Fitting a minibinder to an ATP-cone domain-containing protein

How can a small protein cover greasy side chains while also satisfying the charged and polar groups beside them? This site, on a bacterial ATP-cone domain-containing protein, mixes leucines, isoleucines and aromatic rings with lysines, arginines, acids and asparagines. Burying hydrocarbon is generally favorable, but a polar group stripped of water needs a new partner.

Target sequence: MFKKIKKRDGRIVKFNQRKITDAIFKAGQETREFGLDISKKLSNKVLDRAKEIIRDDIPAVEQIQDIVETVLIESRYIKTAKAYIIYRDQHARIRDLKKTISLDLVDEYINNEDWRVNENSNMTYSLQGLNNHISSVISSHYWLYKIRN

The starting binder has 63 residues and meets the target with two helices and their connecting loop.

Starting sequence: HLSKEEQSAIFSEKLQPALAQVLEKFKAQFPEASEEDVNEVEFFLDDVYDYVMYKYDERLANQ

Folding the sequences together gives this model.
């Protein structure tokens, strides 16, 4: 089982199969071709195929997304495969928003707050600060995005 | 005495509901937001979760 995945920007993050399942599920619900049970089965097929094709211990996110498209097409869910490609393109737009949110600002909160797990209340305050920052960035960019489009 | 993996897991358990609160704040601030807009914010928060966990684990490794 993969433990980590490499994002397009080079970050290596924890592998989370639930994200694969949820993306397939949302696409399948949009097309009304299948629900959660089939989405879980398709997600498992994606992992099995990825283990066959990807030799590295850390797959790239693009490799996984390509395999999702292939599995959907091979399983005859053509409408859902099209919807998934559209969701994948939406991820690209959201990724540009994440660049604007700036890793520097998140780093500032993480580096300047005491967030160590030790029953202390400092983690709660650190998370409140991070939440407020993220909410502010979302509000600013949503207004800019909405106004321009 | 917590391992780095245990600290990461506990932090993740607290981060998830905190980011869920961010989504609820967005919905309250922009009640006119379409389901598609809400889904885009939810996708963004998933990637924020990944980024924050990446930085948290990186900091643990450097202690």
């Amino acid at each position: 089982m993969f433990k980590k995945i490499k994002k397009r920007d080079g970050r290596i993050v924890k592998f989370n199969q639930r994200k694969i399942t949820d993306a397939i599920f949302k696409a399948g619900q949009e097309t009304r071709e299948f629900g959660l049970d089939i989405s879980k089965k398709l997600s498992n097929k994606v992992l099995d195929r990825a283990k066959e094709i990807i030799r590295d211990d850390i797959p790239a996110v693009e490799q996984i997304q390509d395999i999702v498209e292939t599995v959907l097409i091979e399983s005859r869910y053509i409408k859902t495969a099209k919807a998934y490609i559209i969701y994948r393109d939406q991820h690209a737009r959201i990724r540009d928003l994440k660049k604007t949110i700036s890793l520097d600002l998140v780093d500032e909160y993480i580096n300047n707050e005491d967030w160590r797990v030790n029953e202390n209340s400092n983690m709660t305050y650190s998370l409140q600060g991070l939440n407020n920052h993220i909410s502010s960035v979302i509000s600013s960019h949503y207004w800019l995005y909405k106004i321009r489009n | 005495h917590l391992s780095k993996e245990e600290q990461s897991a506990i932090f993740s358990e607290k981060l998830q509901p905190a980011l869920a609160q961010v989504l609820e704040k967005f919905k309250a601030q922009f009640p006119e937001a379409s389901e598609e807009d809400v889904n885009e914010v939810e996708f963004f928060l998933d990637d924020v979760y990944d980024y924050v966990m990446y930085k948290y684990d990186e900091r643990l490794a450097n202690q």

All structures and binding effects here are computed, and none has been measured. Each mutant is made from the best design so far and compared with it, and every change is to the binder.

1. Problem: Is predicted binding impaired by V41->T? Solution: No, it is preserved. Valine in helix 2 rests against target I138, and threonine, similarly branched but polar, does too. The salt bridge from binder D47 to target K7 is lost, and the change is not kept.

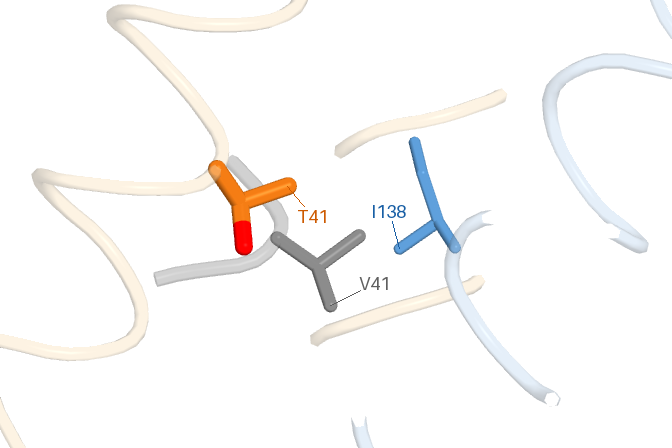
V41->T beside target I138, with the old side chain gray, the new one orange and the target's residues blue. Here and below, any dashes link polar atoms that lie close in one sampled model; the discussion ignores those that don't recur across predictions.

2. Problem: Would swapping the best design so far for the A33->V, E40->P, Y51->R mutant improve binding? Solution: No, it is predicted to be a lateral move, though its pose is too uncertain to interpret. Beforehand, loop residue A33 grazes target Y142, while in helix 2, E40 touches target I94 and Y51 meets target R11, L103 and D107. None of the changes is kept.

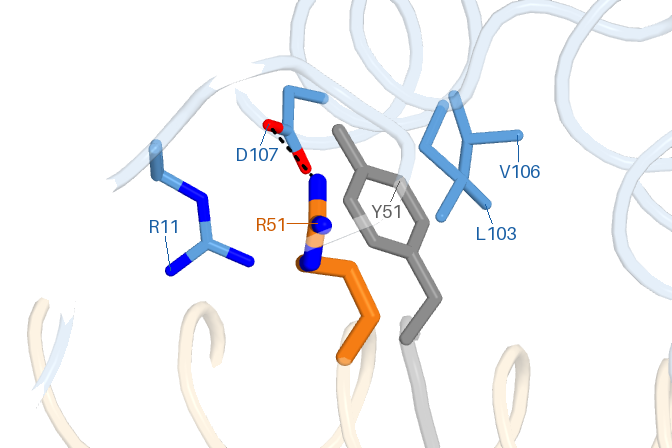
Y51->R with target R11, L103, V106 and D107.

3. Problem: Is the A33->S mutant predicted to be the better binder? Solution: No, it is predicted to be comparable. Either small loop residue only brushes target Y142, which may explain the indifference, although binder E42 loses its salt bridge to target K26. Alanine stays.

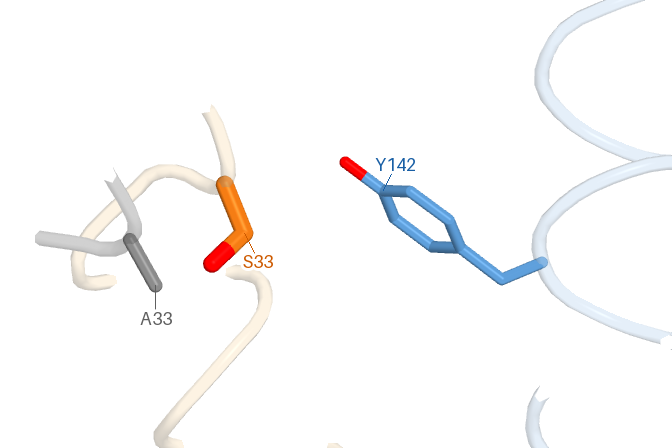
A33->S beside target Y142.

4. Problem: Classify A18->E as affinity-enhancing, affinity-reducing or neutral. Solution: Affinity-enhancing, by prediction. Alanine in helix 1 has only a backbone hydrogen bond with target N131. Glutamate keeps it, adds another to N131 and lies against target L127, which binder L15 now touches too. A longer side chain with a polar tip plausibly suits both neighbors. E18 is carried forward.

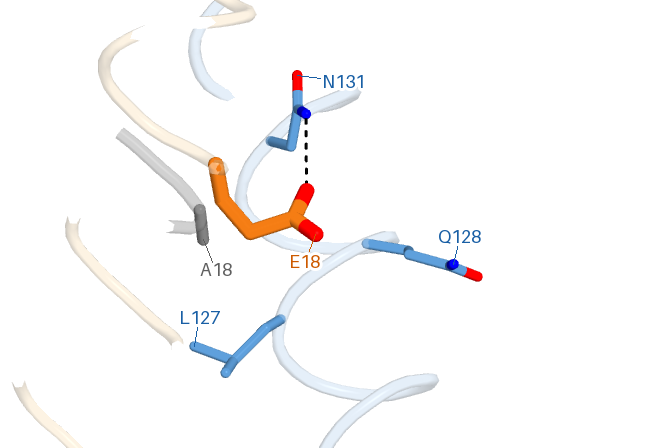
A18->E with target L127, Q128 and N131.

5. Problem: Is predicted binding impaired by S8->I, K14->E and V52->F together? Solution: Yes, it is impaired. In helix 1, position 8 loses its faint touch on target K14, and position 14 trades packing against target M123 for glancing contacts with V117 and L127. In helix 2, F52 adds target V106 to valine's partners, I110 and L130. No single change can be blamed, and all are dropped.

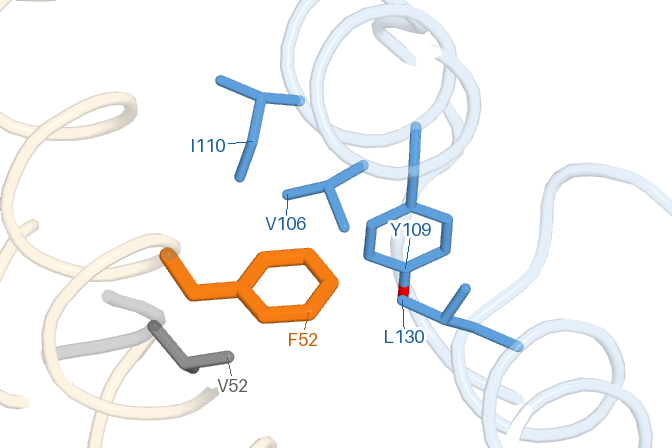
V52->F with target V106, Y109, I110 and L130.

6. Problem: Would adopting D50->E improve on the best design so far? Solution: No, predicted binding is about level. Aspartate in helix 2 pairs with target K7 and K19, whereas glutamate pairs only with K19; both touch target V13. Keeping the negative charge may be enough here. D50 stays.

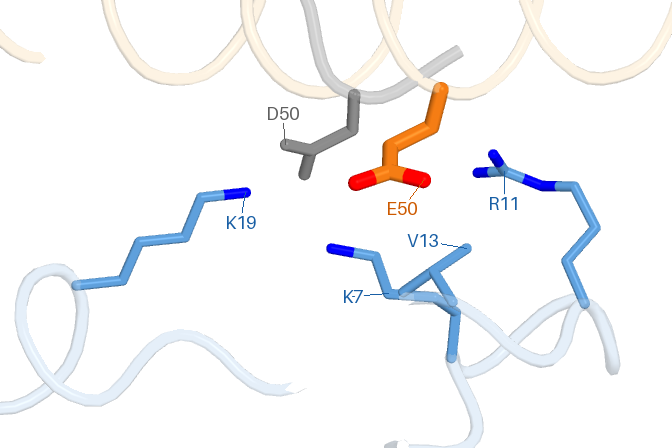
D50->E with target K7, R11, V13 and K19.

7. Problem: Is the R59->M mutant predicted to bind better? Solution: Yes, it is. Arginine, late in helix 2, hydrogen-bonds to the backbone of target I110 and leans on W115. Methionine gives up that bond and nestles against target W115 and R116, suggesting that flexible, nonpolar packing serves this spot well. M59 is carried forward.

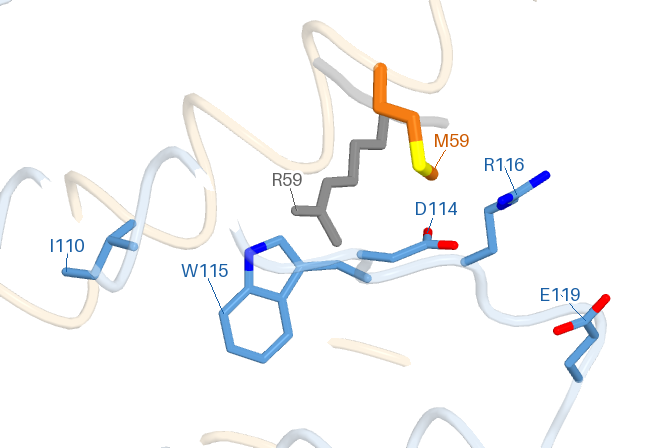
R59->M with target I110, W115 and R116.

8. Problem: In this newer design, does V41->T enhance affinity, reduce it or leave it alone? Solution: It reduces predicted affinity. Both residues again contact target I138. A hydroxyl beside isoleucine may carry a cost, but the contacts do not explain why it is tolerated in mutant 1. Valine stays.

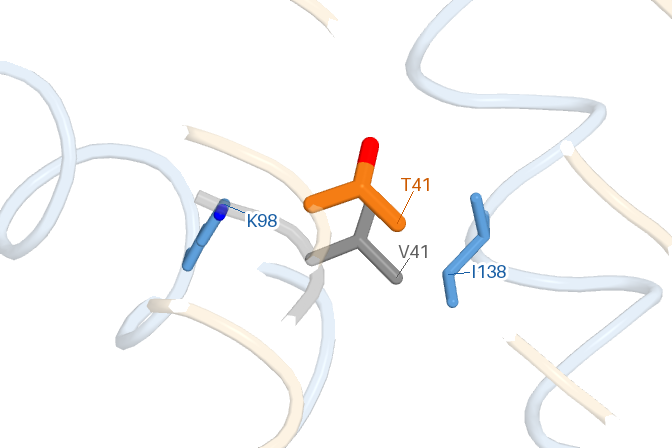
V41->T with target K98 and I138.

9. Problem: Is modelled binding impaired by F11->H? Solution: Yes, it is impaired. Phenylalanine in helix 1 sits against target W115, M123 and L127, whereas the smaller, more polar histidine only skims W115 and L127. Lost packing may be the cost in this particular design, and the change is set aside.

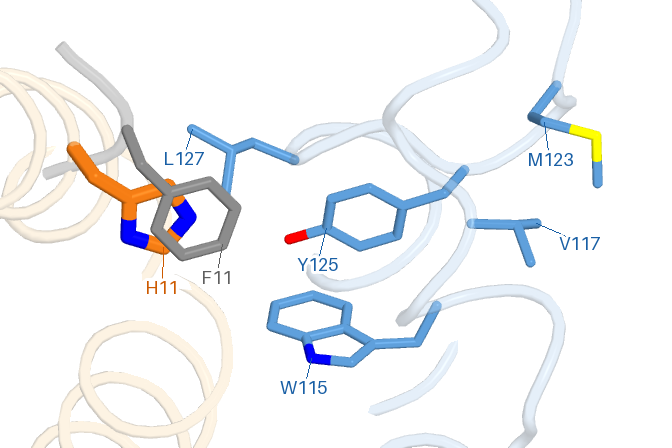
F11->H with target W115, M123 and L127.

10. Problem: Would switching to the F43->L mutant improve binding? Solution: No, it is a predicted setback. Phenylalanine in helix 2 touches target H91, and leucine reaches both H91 and I94. However, the binder's neighboring F44 loses target L103 and V106, which may outweigh that gain. The mutant is not kept.

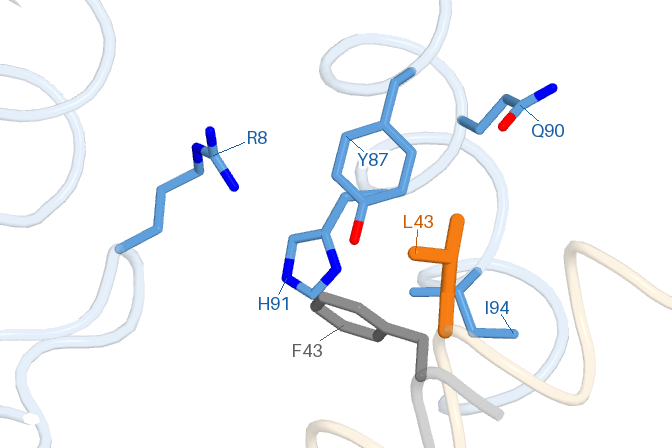
F43->L with target Y87, Q90, H91 and I94.

11. Problem: Is the D37->N, F43->L, Y49->W mutant predicted to be the better binder? Solution: Yes, it is predicted to be better. All three lie in helix 2. N37 still rests on target Y142 but loses aspartate's hydrogen bond to it and salt bridge to target K146. L43 extends from target H91 to I94, R95 and T100. W49 lies against target K14, N16 and K19, where tyrosine has no lasting contact. Its broad ring may help, but no mutant isolates it. All three are carried forward.

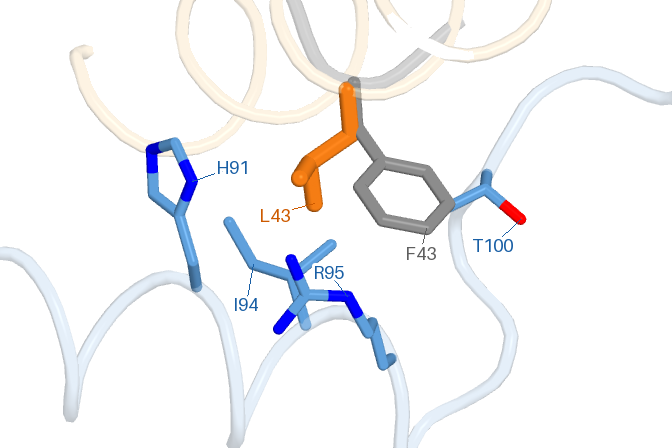
F43->L with target H91, I94, R95 and T100, the old binder overlaid on the new pose.

12. Problem: Classify E5->L as affinity-enhancing, affinity-reducing or neutral. Solution: Strongly affinity-reducing, by prediction. Neither residue at this helix 1 position holds a contact with the target, so local contacts do not explain the drop. Farther away, binder Y51 and V52 lose packing against target D107 and I110, respectively. E5 stays.

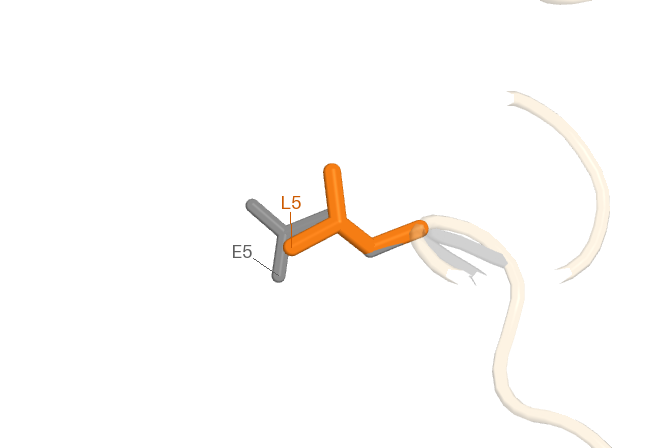
E5->L, the old binder overlaid on the new pose, with no target residue near enough to draw.

13. Problem: Is predicted binding impaired by K14->F? Solution: Yes, severely. Lysine in helix 1 lies against target M123, while phenylalanine meets target W115 and the binder shifts. Binder F11 loses target M123 and binder L15 loses target L127, so the ring may gain its contact at its neighbors' expense. Lysine stays.

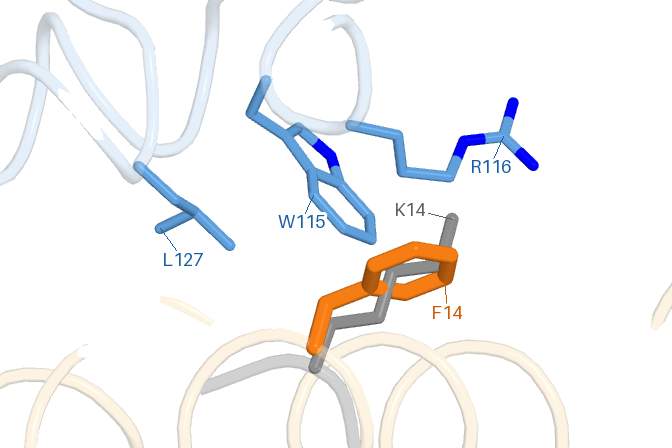
K14->F with target W115, R116 and L127, the old binder overlaid on the new pose.

14. Problem: Would replacing the best design so far with the F44->L mutant improve binding? Solution: No, it is a large predicted setback. Phenylalanine in helix 2 spans target I101, S102, L103, V106 and I138. Leucine retains only S102 and I138, apparently lacking the size or shape to cover this patch. F44 stays.

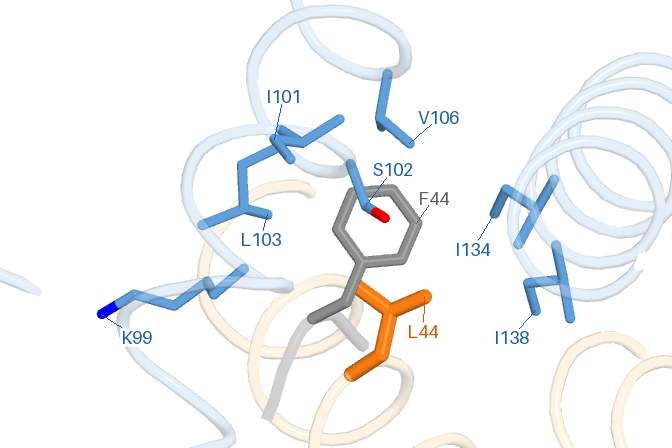
F44->L with target I101, S102, L103, V106 and I138.

15. Problem: Is the F44->K mutant predicted to bind better? Solution: No, it is predicted to bind worse. Of the ring's partners, lysine keeps only target I101, again suggesting that coverage matters. The contacts do not explain why a charged residue suffers less than leucine. F44 stays.

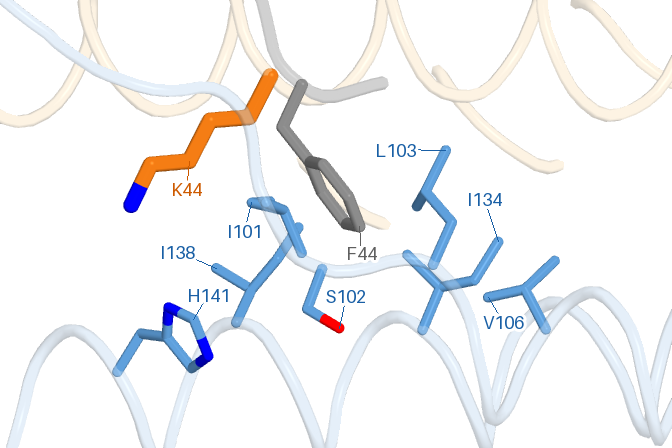
F44->K with target I101, L103, V106 and I138.

16. Problem: Is D50->W affinity-enhancing, affinity-reducing or neutral? Solution: It sharply reduces computed affinity. The salt bridges to target K7 and K19 vanish, and tryptophan meets target K26 as the binder repositions. Since glutamate is tolerated, lost charge, added bulk or both are likely responsible. D50 stays.

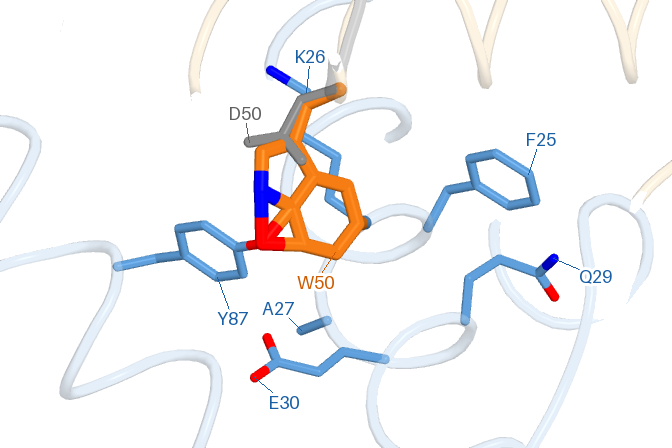
D50->W with target F25, K26 and Y87, the old binder overlaid on the new pose.

17. Problem: Is predicted binding impaired by L45->Q? Solution: Yes, greatly. Leucine in helix 2 presses on target I138, whereas glutamine finds no stable partner and the binder moves. A polar amide seems a poor substitute at this greasy contact. L45 stays.

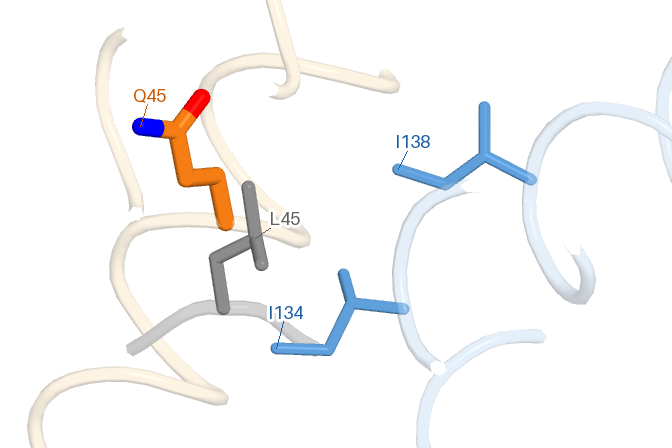
L45->Q with target I134 and I138.

18. Problem: Would making F11->H in the best design so far improve binding? Solution: Yes, it is a predicted improvement. Histidine keeps target L127 while giving up packing on W115 and M123. Elsewhere, binder N37, E40 and F44 gain target Y145, I94 and V137, respectively. These gains may compensate, and the contrast with mutant 9 suggests that the effect depends on the surrounding sequence. H11 is kept.

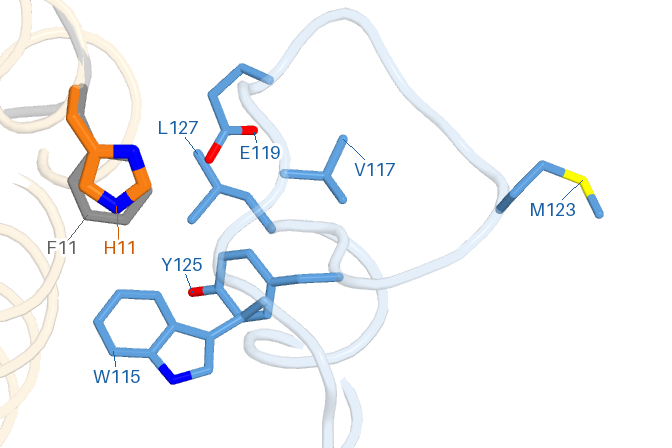
F11->H with target W115, M123, Y125 and L127.

Mutant 18 is the best design overall and is predicted to bind far better than the start, with a confidently modelled interface. It carries F11->H, A18->E, D37->N, F43->L, Y49->W and R59->M.

Final sequence: HLSKEEQSAIHSEKLQPELAQVLEKFKAQFPEASEENVNEVELFLDDVWDYVMYKYDEMLANQ

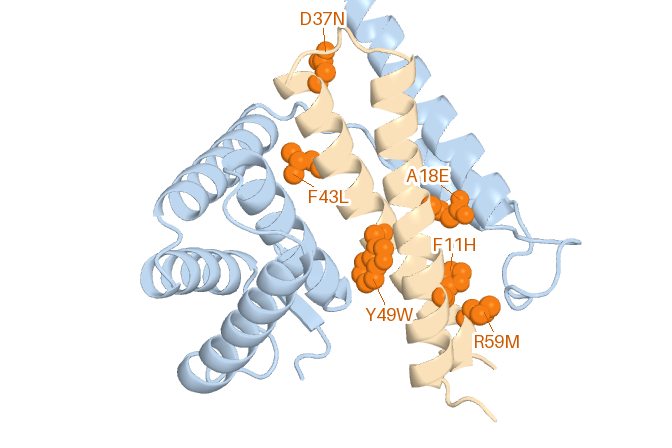
The final complex, with the target pale blue, the binder pale orange and side chains that differ from the start as orange spheres.

What does this target want from a binder? The predictions favor a hydrophobic center on helix 2: phenylalanine at 44 across target I101, L103, V106 and I138, supported by valine at 41 and leucine at 45. Beside it, they favor an acid at 50 facing target K7 and K19, glutamate at 18 reaching target L127 and N131, and methionine at 59 against target R116. Binder N37, L43 and W49 are favored as a set, and histidine at 11 only in the design containing that set.

The predictions argue against leucine or lysine at 44, polar replacements at 41 and 45, and bulky aromatics at 14 and 50. They also disfavor leucine at 5, even though that position makes no steady contact with the target.